# Redesigning an antibody Fv against trigger factor

The target was a largely helical sequence from bacterial trigger factor, possibly a single domain of the protein.

Target: MQIIDEEVKKTLEIFKVLELKPAQTKEHVEKLKNVLLMDMVAEAFAEKGQMVENASFTQDDIEDFLTDNYDEAEIAEILSRVSRDVVVEYFSKTLKGASDDVIERVNAILTSKFE

Starting Fv: VH: QVQLQQSGPGLVKPSGTLSLTCAVSGASMSKGEHFSWVRQSPGRGLEWIGGIHYLEISYYSPSLKSRVTMSVDQPKNQFSLHLTSVTAADTAVYYCARTYRRTTYWGQGTLVTVSS VL: DIQLTQSPSSLSVSVGDRVTITCRASQAFYGYTAWYQQKPGKAPKLLLYAGKFQMSGVPSRFSGSGSGTDFTLTISSLQPEDFATYYCQHWLLRWFFGGGTKVEIK

This is the structural model for those sequences.
Amino acid sequence: MQIIDEEVKKTLEIFKVLELKPAQTKEHVEKLKNVLLMDMVAEAFAEKGQMVENASFTQDDIEDFLTDNYDEAEIAEILSRVSRDVVVEYFSKTLKGASDDVIERVNAILTSKFE
Amino acid sequence: QVQLQQSGPGLVKPSGTLSLTCAVSGASMSKGEHFSWVRQSPGRGLEWIGGIHYLEISYYSPSLKSRVTMSVDQPKNQFSLHLTSVTAADTAVYYCARTYRRTTYWGQGTLVTVSS
Amino acid sequence: DIQLTQSPSSLSVSVGDRVTITCRASQAFYGYTAWYQQKPGKAPKLLLYAGKFQMSGVPSRFSGSGSGTDFTLTISSLQPEDFATYYCQHWLLRWFFGGGTKVEIK
């Protein structure tokens, strides 16, 4: 299951639309992936009434937890909310000044089909 | 326990400005919150007017974007709608809504009539 | 950009009937579709999230299904309190509502 990698790709495309020049180095891609993973864990555990402890989770652990506890449509909904919040929180200054056209393009990327 | 209470005038003159405020109780404003305004003309469906993120990043319906602004007042735990140059076509029940995670809470609705 | 076409616009039905309402999206999505119930003079009430999962307190007779662009709300046996207007919604940054389906007593 590569659902997390697809969400990272969407967020990187949003970087491009916002005309931000993130270092597209391996380190920056991994940092973004880690932020998404941690936020997904927090969201998914909260939806099941579970507390997130100070534990290390691999991507496989998180994907196993999601597929064990959620339907595919639920996973897509969780990922969409997490991706939206990551985009809004980390790019808030840029989005505040963005044109309607830019906001529409960001929304279109965020709402694109999850596969 | 989260409740949204709307306030604002129910009568607005043509070419005037419609202004509504939504007060949130039972929760402090926090990261990840989105606030929306939705209206419903008599006998018609729901029409999204726009939304604003907690950090004041706004998203407006294309059909209304030239006339609409929204704002958040974090110290007062409130968010507001302003719609300018109103006509009779803007007569509707206006709802505020607060979305956090998968939960959306709605205000009670405010009928706003645009009339001479 | 996203358009939701909801059908039918109204139904005339009896208590106990099975009700089916469809929503067609202009783009294929997972997890972005919600269903709302609205009674006269009341704010909309969220029934289903992610196209098919009941919010807390929603009776089991309400169910959702669908994939890609086509989504369905089903009321398995209509009760007197279910006469209302139903809306599908896509959400995220921008919200989109279907045109609504009014379920009326026959």

All the structures and binding effects described here were computed, and none was measured in a laboratory. Numbering runs sequentially along each chain rather than by an antibody scheme. Antibody residues are marked VH or VL, and unmarked residues belong to the target.

In the starting model, CDR-L3 lay against the helices bearing Arg84 and Leu110, with CDR-H2 alongside on Val88, Leu95 and Ile103. CDR-L1 reached the target's C-terminal end, while CDR-L2 and CDR-H3 met acidic patches around Glu74 and Glu43, respectively. Each round made substitutions in the best design so far, the incumbent, and was compared with it.

Round 1. VH R101N in CDR-H3, paired with VL F53L in CDR-L2, ranked worse. VH Arg101 had formed a salt bridge with Glu43, and VL Phe53 had rested against Asp71 and Glu74. The variant could not be placed reliably, so its contacts were unknown. Losing either the charge or the aromatic ring may have mattered, and the starting design remained the incumbent.

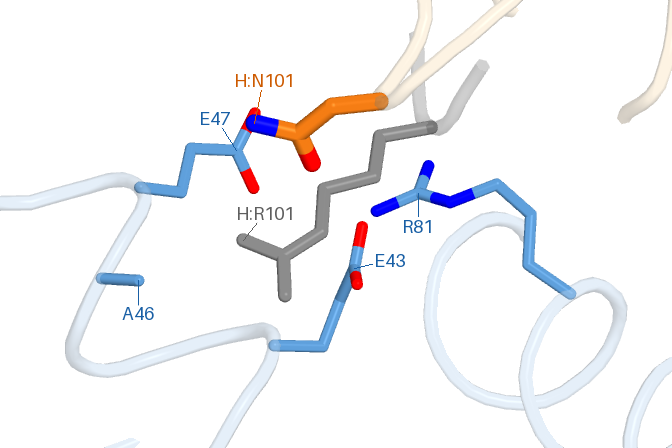
VH R101N near Glu43, Ala46, Glu47 and Arg81, with the old side chain in gray, the new one in orange and target residues in blue. These views use one predicted model apiece and draw its polar contacts as dashes; only those that persist from model to model count as bonds in the text.

Round 2. VL L92A in CDR-L3 improved the modelled interface and was carried forward. The leucine had pressed against Ser80, Arg84, Leu110 and Thr111, whereas alanine only grazed that area. VL Tyr49 also lost its hydrogen bond to Glu74, and VL Phe53 left Asp71. These losses did not explain the gain, though a smaller side chain may have let the loop settle with less crowding.

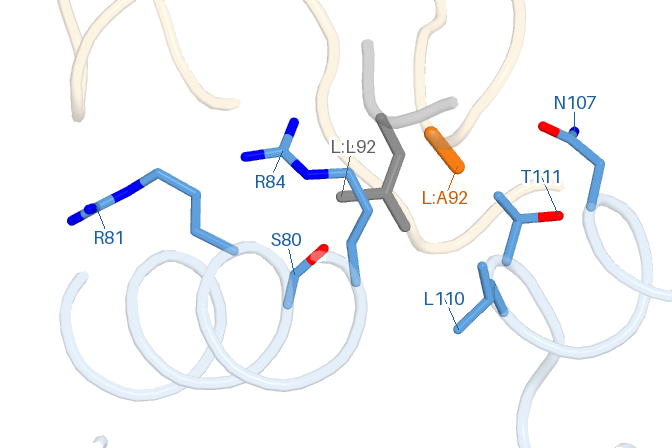
VL L92A near Ser80, Arg84, Leu110 and Thr111.

Round 3. VL Y30N in CDR-L1 and VL L93R in CDR-L3 together ranked far worse and were dropped. VL Tyr30 had lain against Ser112 and Lys113, its backbone hydrogen-bonded to that of Thr111. VL Leu93 had nestled against Val106, Asn107 and Leu110. No dependable pose emerged. A charge probably suited that largely nonpolar site poorly, but this round could not separate the substitutions.

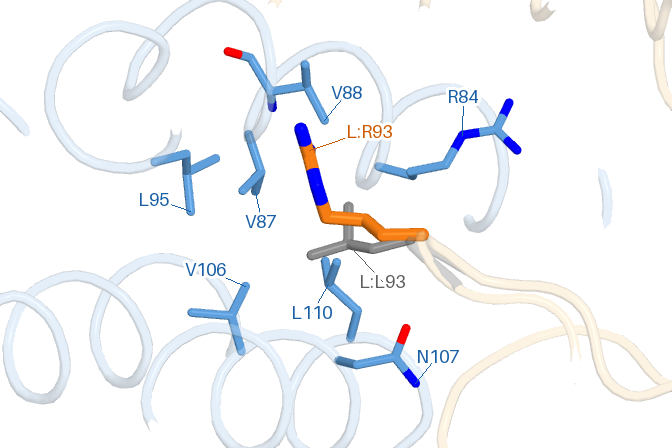
VL L93R laid onto the earlier design's pose, near Arg84, Val106, Asn107 and Leu110.

Round 4. The calculation disfavored VH K31N in CDR-H1 combined with VL Y30E, and neither was kept. Asparagine gave up the salt bridge from VH Lys31 to Glu89. The glutamate still touched Lys113 but lacked the tyrosine's contact with Ser112 and its backbone bond to Thr111. The bridge from VL Arg94 to Glu104 also disappeared. A new hydrogen bond from VH His34 to Arg84 apparently did not compensate.

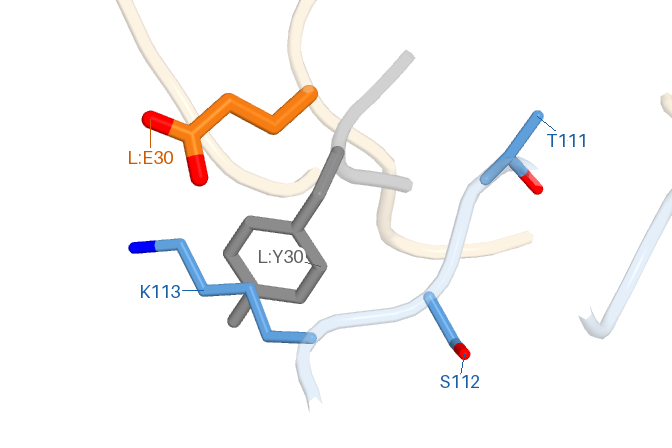
VL Y30E near Thr111, Ser112 and Lys113.

Round 5. With VL Y30L alone, the modelled interface deteriorated, so tyrosine stayed. Leucine kept the contact with Lys113 but lost both Ser112 and the backbone bond to Thr111. Hydrophobicity alone seemed insufficient here, perhaps because the broad ring covered more of the target's tail.

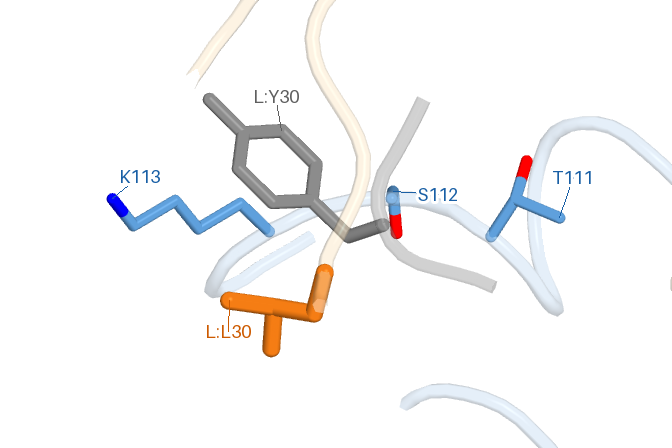
VL Y30L near Thr111, Ser112 and Lys113.

Round 6. VH Y59F in CDR-H2 with VL F53R ranked better, and both entered the incumbent. VH Phe59 lay against Ile103 just as the tyrosine had. VL Arg53 exchanged the ring's packing on Ala73 and Glu74 for a salt bridge to Glu74 and contact with Tyr70, while VL Tyr32 gained contact with Glu77. A positive charge plausibly suited this acidic patch, although neither substitution was tested alone.

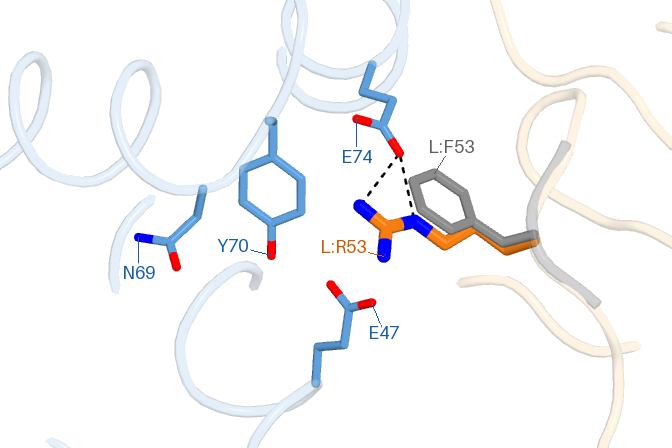
VL F53R near Glu47, Asn69, Tyr70 and Glu74, with the old binder laid onto the new pose.

Round 7. Under VL L93T, the modelled interface deteriorated sharply, and leucine was retained. It had packed against Arg84, Val106 and Leu110, with its backbone hydrogen-bonded to Asn107. The variant had no trustworthy pose. Threonine, being shorter and more polar, probably could not fill the same space.

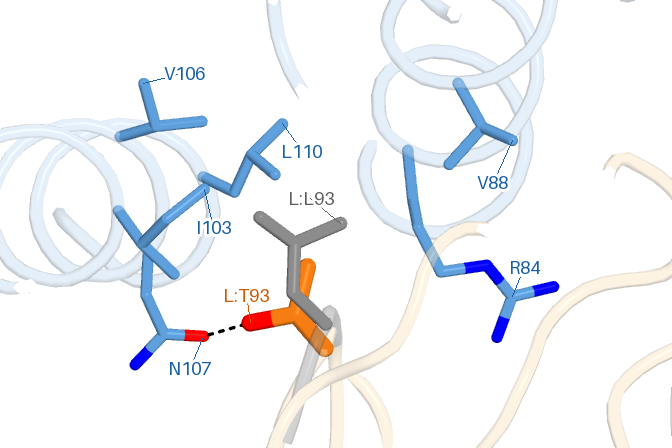
VL L93T near Arg84, Val106, Asn107 and Leu110.

Round 8. VL R53K together with VL R94L in CDR-L3 ranked about level, leaving the incumbent unchanged. The lysine lost the contacts with Tyr70 and Glu74 and sat near the like-charged Lys48. The leucine surrendered a salt bridge to Asp100, kept its packing on Ile103 and gained a backbone hydrogen bond to Asn107. Either these bridges contributed little, or gains and losses cancelled.

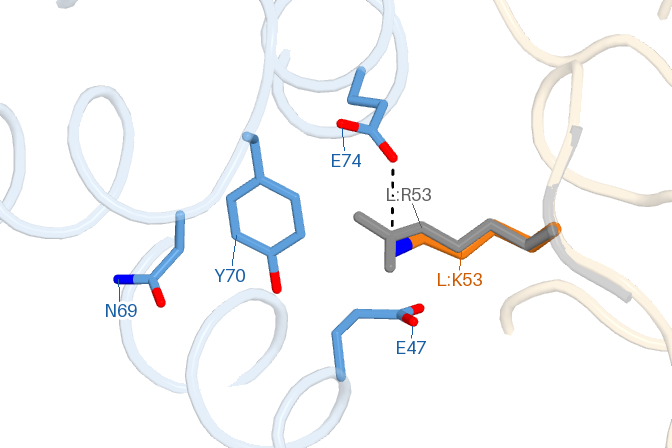
VL R53K near Glu47, Asn69, Tyr70 and Glu74.

Round 9. VH G32D in CDR-H1 and VH I57V in CDR-H2 were jointly favored by the calculation and adopted. The aspartate only brushed Asp85, much as the glycine had brushed Arg84 and Asp85. Valine kept the isoleucine's contacts with Val88, Ser92 and Lys96 and added Leu95. VH His53 eased away from Val88, but VH Tyr54 met Glu89, and VH Leu55 gained contact with Ser92 and a backbone hydrogen bond to Lys96. CDR-H2 seemed to sit more closely on the helix, an effect attributable only to the pair.

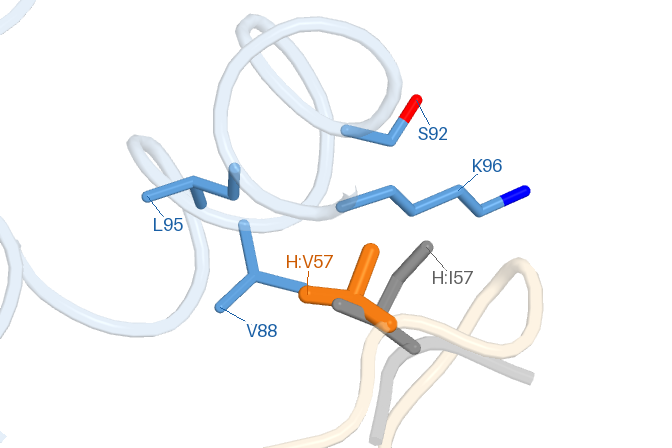
VH I57V near Val88, Ser92, Leu95 and Lys96.

Round 10. Combining VH H53Y in CDR-H2 with VL F29L in CDR-L1 ranked worse, and both were discarded. Tyrosine packed against Arg84 and Val88, which histidine had scarcely reached. However, VH Lys31 lost its bridge to Glu89, and VH Leu55 came away from Glu89 and Ser92. VL Leu29 lost the phenylalanine's hold on Thr111, although VL Gln27 gained a hydrogen bond there.

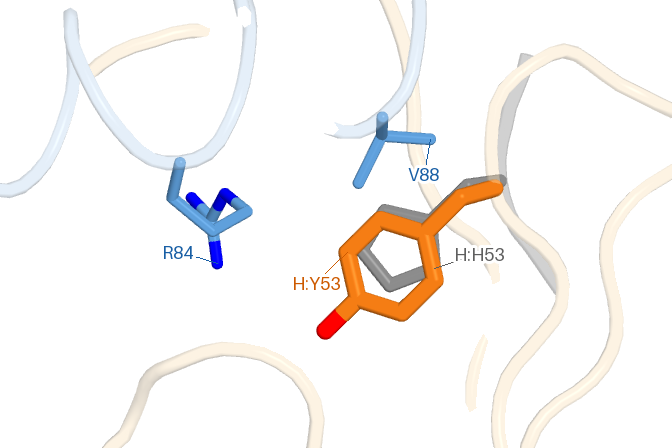
VH H53Y near Arg84 and Val88.

Round 11. On its own, VH H53Y ranked far worse and was rejected. Tyrosine again met Arg84 and Val88, the pose shifted, and the same VH Lys31 and VH Leu55 contacts vanished. The larger ring probably gained its packing by displacing its neighbors. The contacts did not show why the setback was milder with VL F29L present.

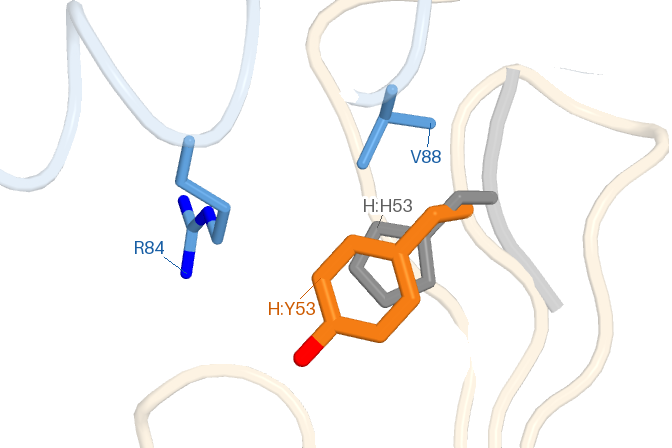
The single substitution VH H53Y near Arg84 and Val88.

Round 12. VL K52S in CDR-L2 made no appreciable difference to the ranking and was not adopted. Lysine had bridged to Asp71 and touched Glu74, whereas serine made no lasting contact. Elsewhere, VL Arg53 left Tyr70 and VH Phe59 reached Leu95. The bridge seemed dispensable, as charge pairs exposed to water often are.

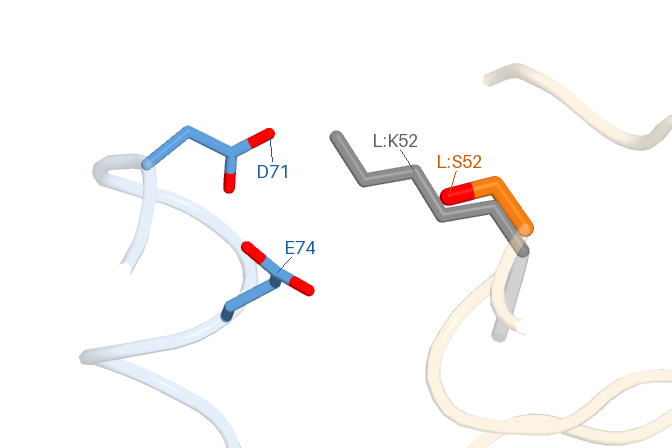
VL K52S near Asp71 and Glu74.

Round 13. The calculation was essentially indifferent to VH R102S in CDR-H3, so arginine stayed. Its salt bridge to Glu47 gave way to hydrogen bonds from serine to Glu77 and Arg81, and VL Tyr32 gained bonds to Glu77 and Ser80. One set of polar contacts appeared to stand in for another.

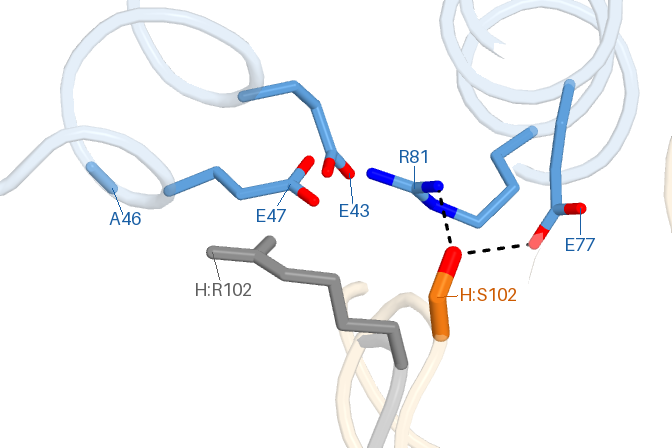
VH R102S near Glu47, Glu77 and Arg81.

Round 14. VL L93R, now alone, was strongly disfavored and set aside. The leucine had been lodged among Arg84, Val106, Asn107 and Leu110, and the variant could not be positioned with confidence. Arginine would have brought a long, charged side chain onto nonpolar surface beside another arginine. This substitution could by itself have explained round 3.

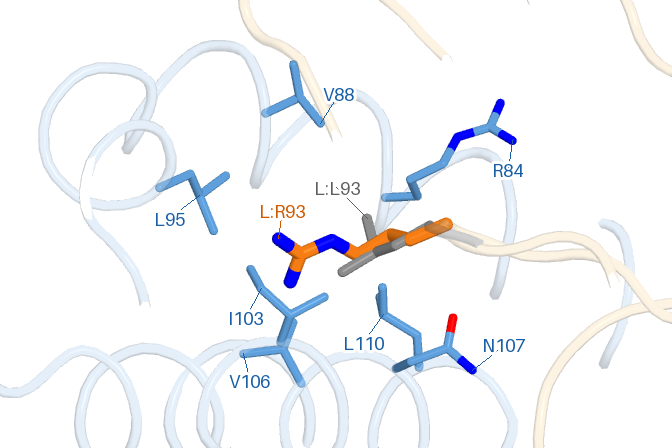
VL L93R laid onto the earlier design's pose, near Arg84, Val88, Val106 and Leu110.

Round 15. VH T99E and VH R102S, both in CDR-H3, ranked worse and were not kept. Where threonine had made no regular contact, glutamate formed a salt bridge with Arg84. Serine again traded Glu47 for Glu77 and Arg81. Meanwhile, the VH Tyr54 and VH Leu55 contacts gained in round 9 were lost. Since the serine alone had been neutral, the glutamate was the likelier cause, perhaps by drawing CDR-H2 out of position.

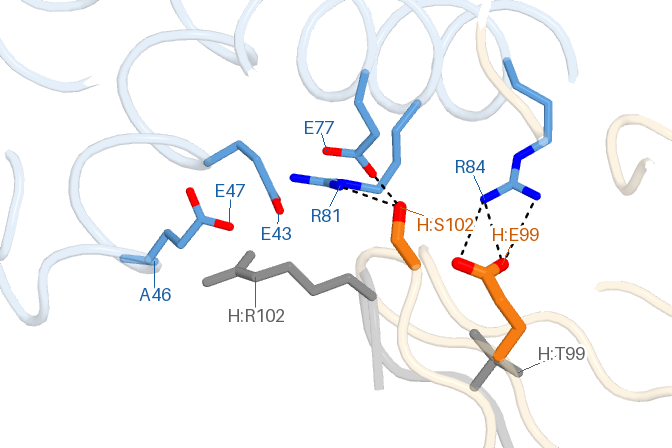
VH R102S and VH T99E near Glu47, Glu77, Arg81 and Arg84.

Round 16. The modelled interface deteriorated greatly with VH R102F, and the incumbent stood. Phenylalanine packed against Glu47, Glu77 and Arg81 but could not replace the salt bridge. VH Arg101 ended up near the like-charged Arg81, and VL Phe29 lost Thr111. Given that serine was tolerated, the likely problem was a bulky nonpolar ring among charged groups with no hydrogen bonds to offer them.

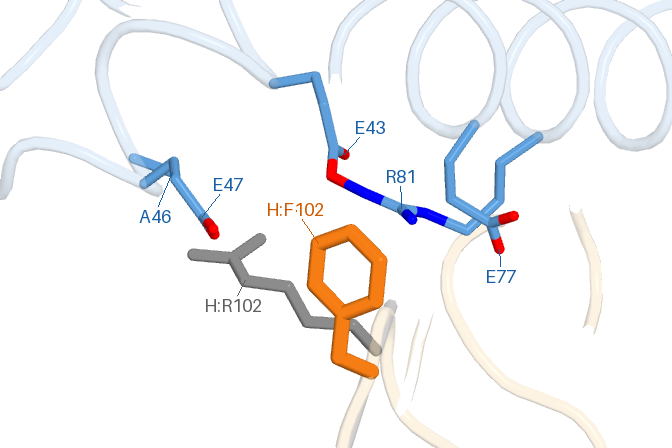
VH R102F near Glu47, Glu77 and Arg81.

Round 17. VL Y30G with VL R53Y ranked worse, and neither was retained. Glycine preserved the backbone bond to Thr111 but lost the packing on Ser112 and Lys113. VL Tyr53 hydrogen-bonded to Asp71 and lay against Ala73 and Glu74. It gave up the arginine's bridge to Glu74, contact with Tyr70 and bond to the Asn69 backbone. Either substitution could have been responsible.

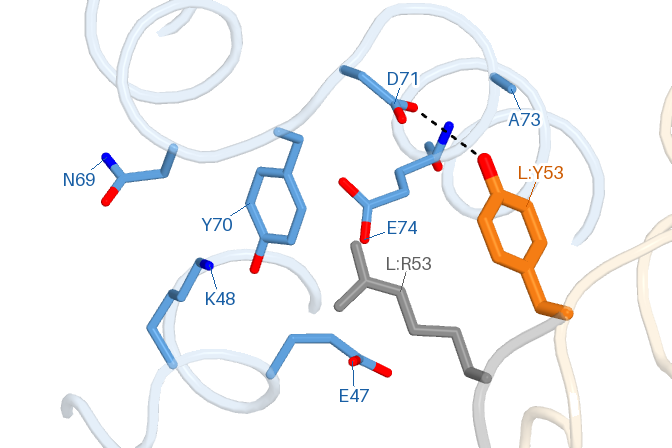
VL R53Y near Asn69, Tyr70, Asp71, Ala73 and Glu74.

The best design overall was the incumbent from round 9, carrying VH G32D, VH I57V, VH Y59F, VL F53R and VL L92A. It ranked far better than the start, and its interface was predicted with moderate confidence.

Final Fv: VH: QVQLQQSGPGLVKPSGTLSLTCAVSGASMSKDEHFSWVRQSPGRGLEWIGGIHYLEVSFYSPSLKSRVTMSVDQPKNQFSLHLTSVTAADTAVYYCARTYRRTTYWGQGTLVTVSS VL: DIQLTQSPSSLSVSVGDRVTITCRASQAFYGYTAWYQQKPGKAPKLLLYAGKRQMSGVPSRFSGSGSGTDFTLTISSLQPEDFATYYCQHWALRWFFGGGTKVEIK

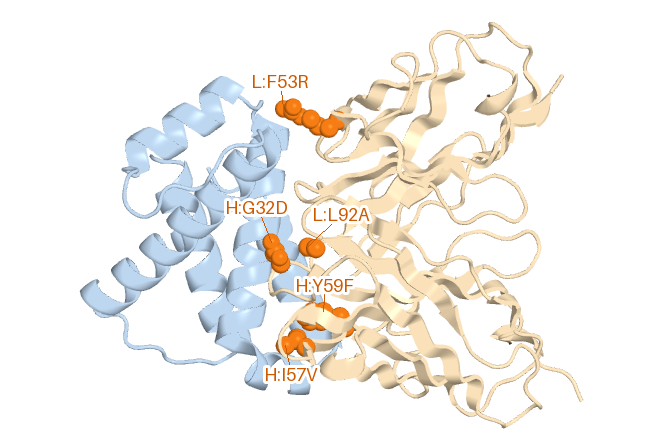
The whole final complex, with the target in pale blue, the Fv in pale orange and side chains that differ from the start as orange spheres.

Against this target, the predictions favored a snug nonpolar center. VL Leu93, against Val106 and Leu110, tolerated neither threonine nor arginine, and its neighbor at VL 92 did better as a small alanine. Tyrosine was preferred at VL 30, along the target's tail. VH Leu55, VH Val57 and VH Phe59 supplied hydrophobic cover from Val88 to Ile103, although the valine and phenylalanine were each favored only as part of a pair.

Around that center, the predictions favored polar, mostly positive side chains facing the acidic surface: VH Lys31 at Glu89, VH Arg101 at Glu43 and VL Arg53 at Glu74, none of them tested alone. Serine served about as well as the basic residue at VL 52 and VH 102. The calculation argued against tyrosine at VH 53, phenylalanine at VH 102 and probably glutamate at VH 99, each of which made new contacts while the interface gave way elsewhere.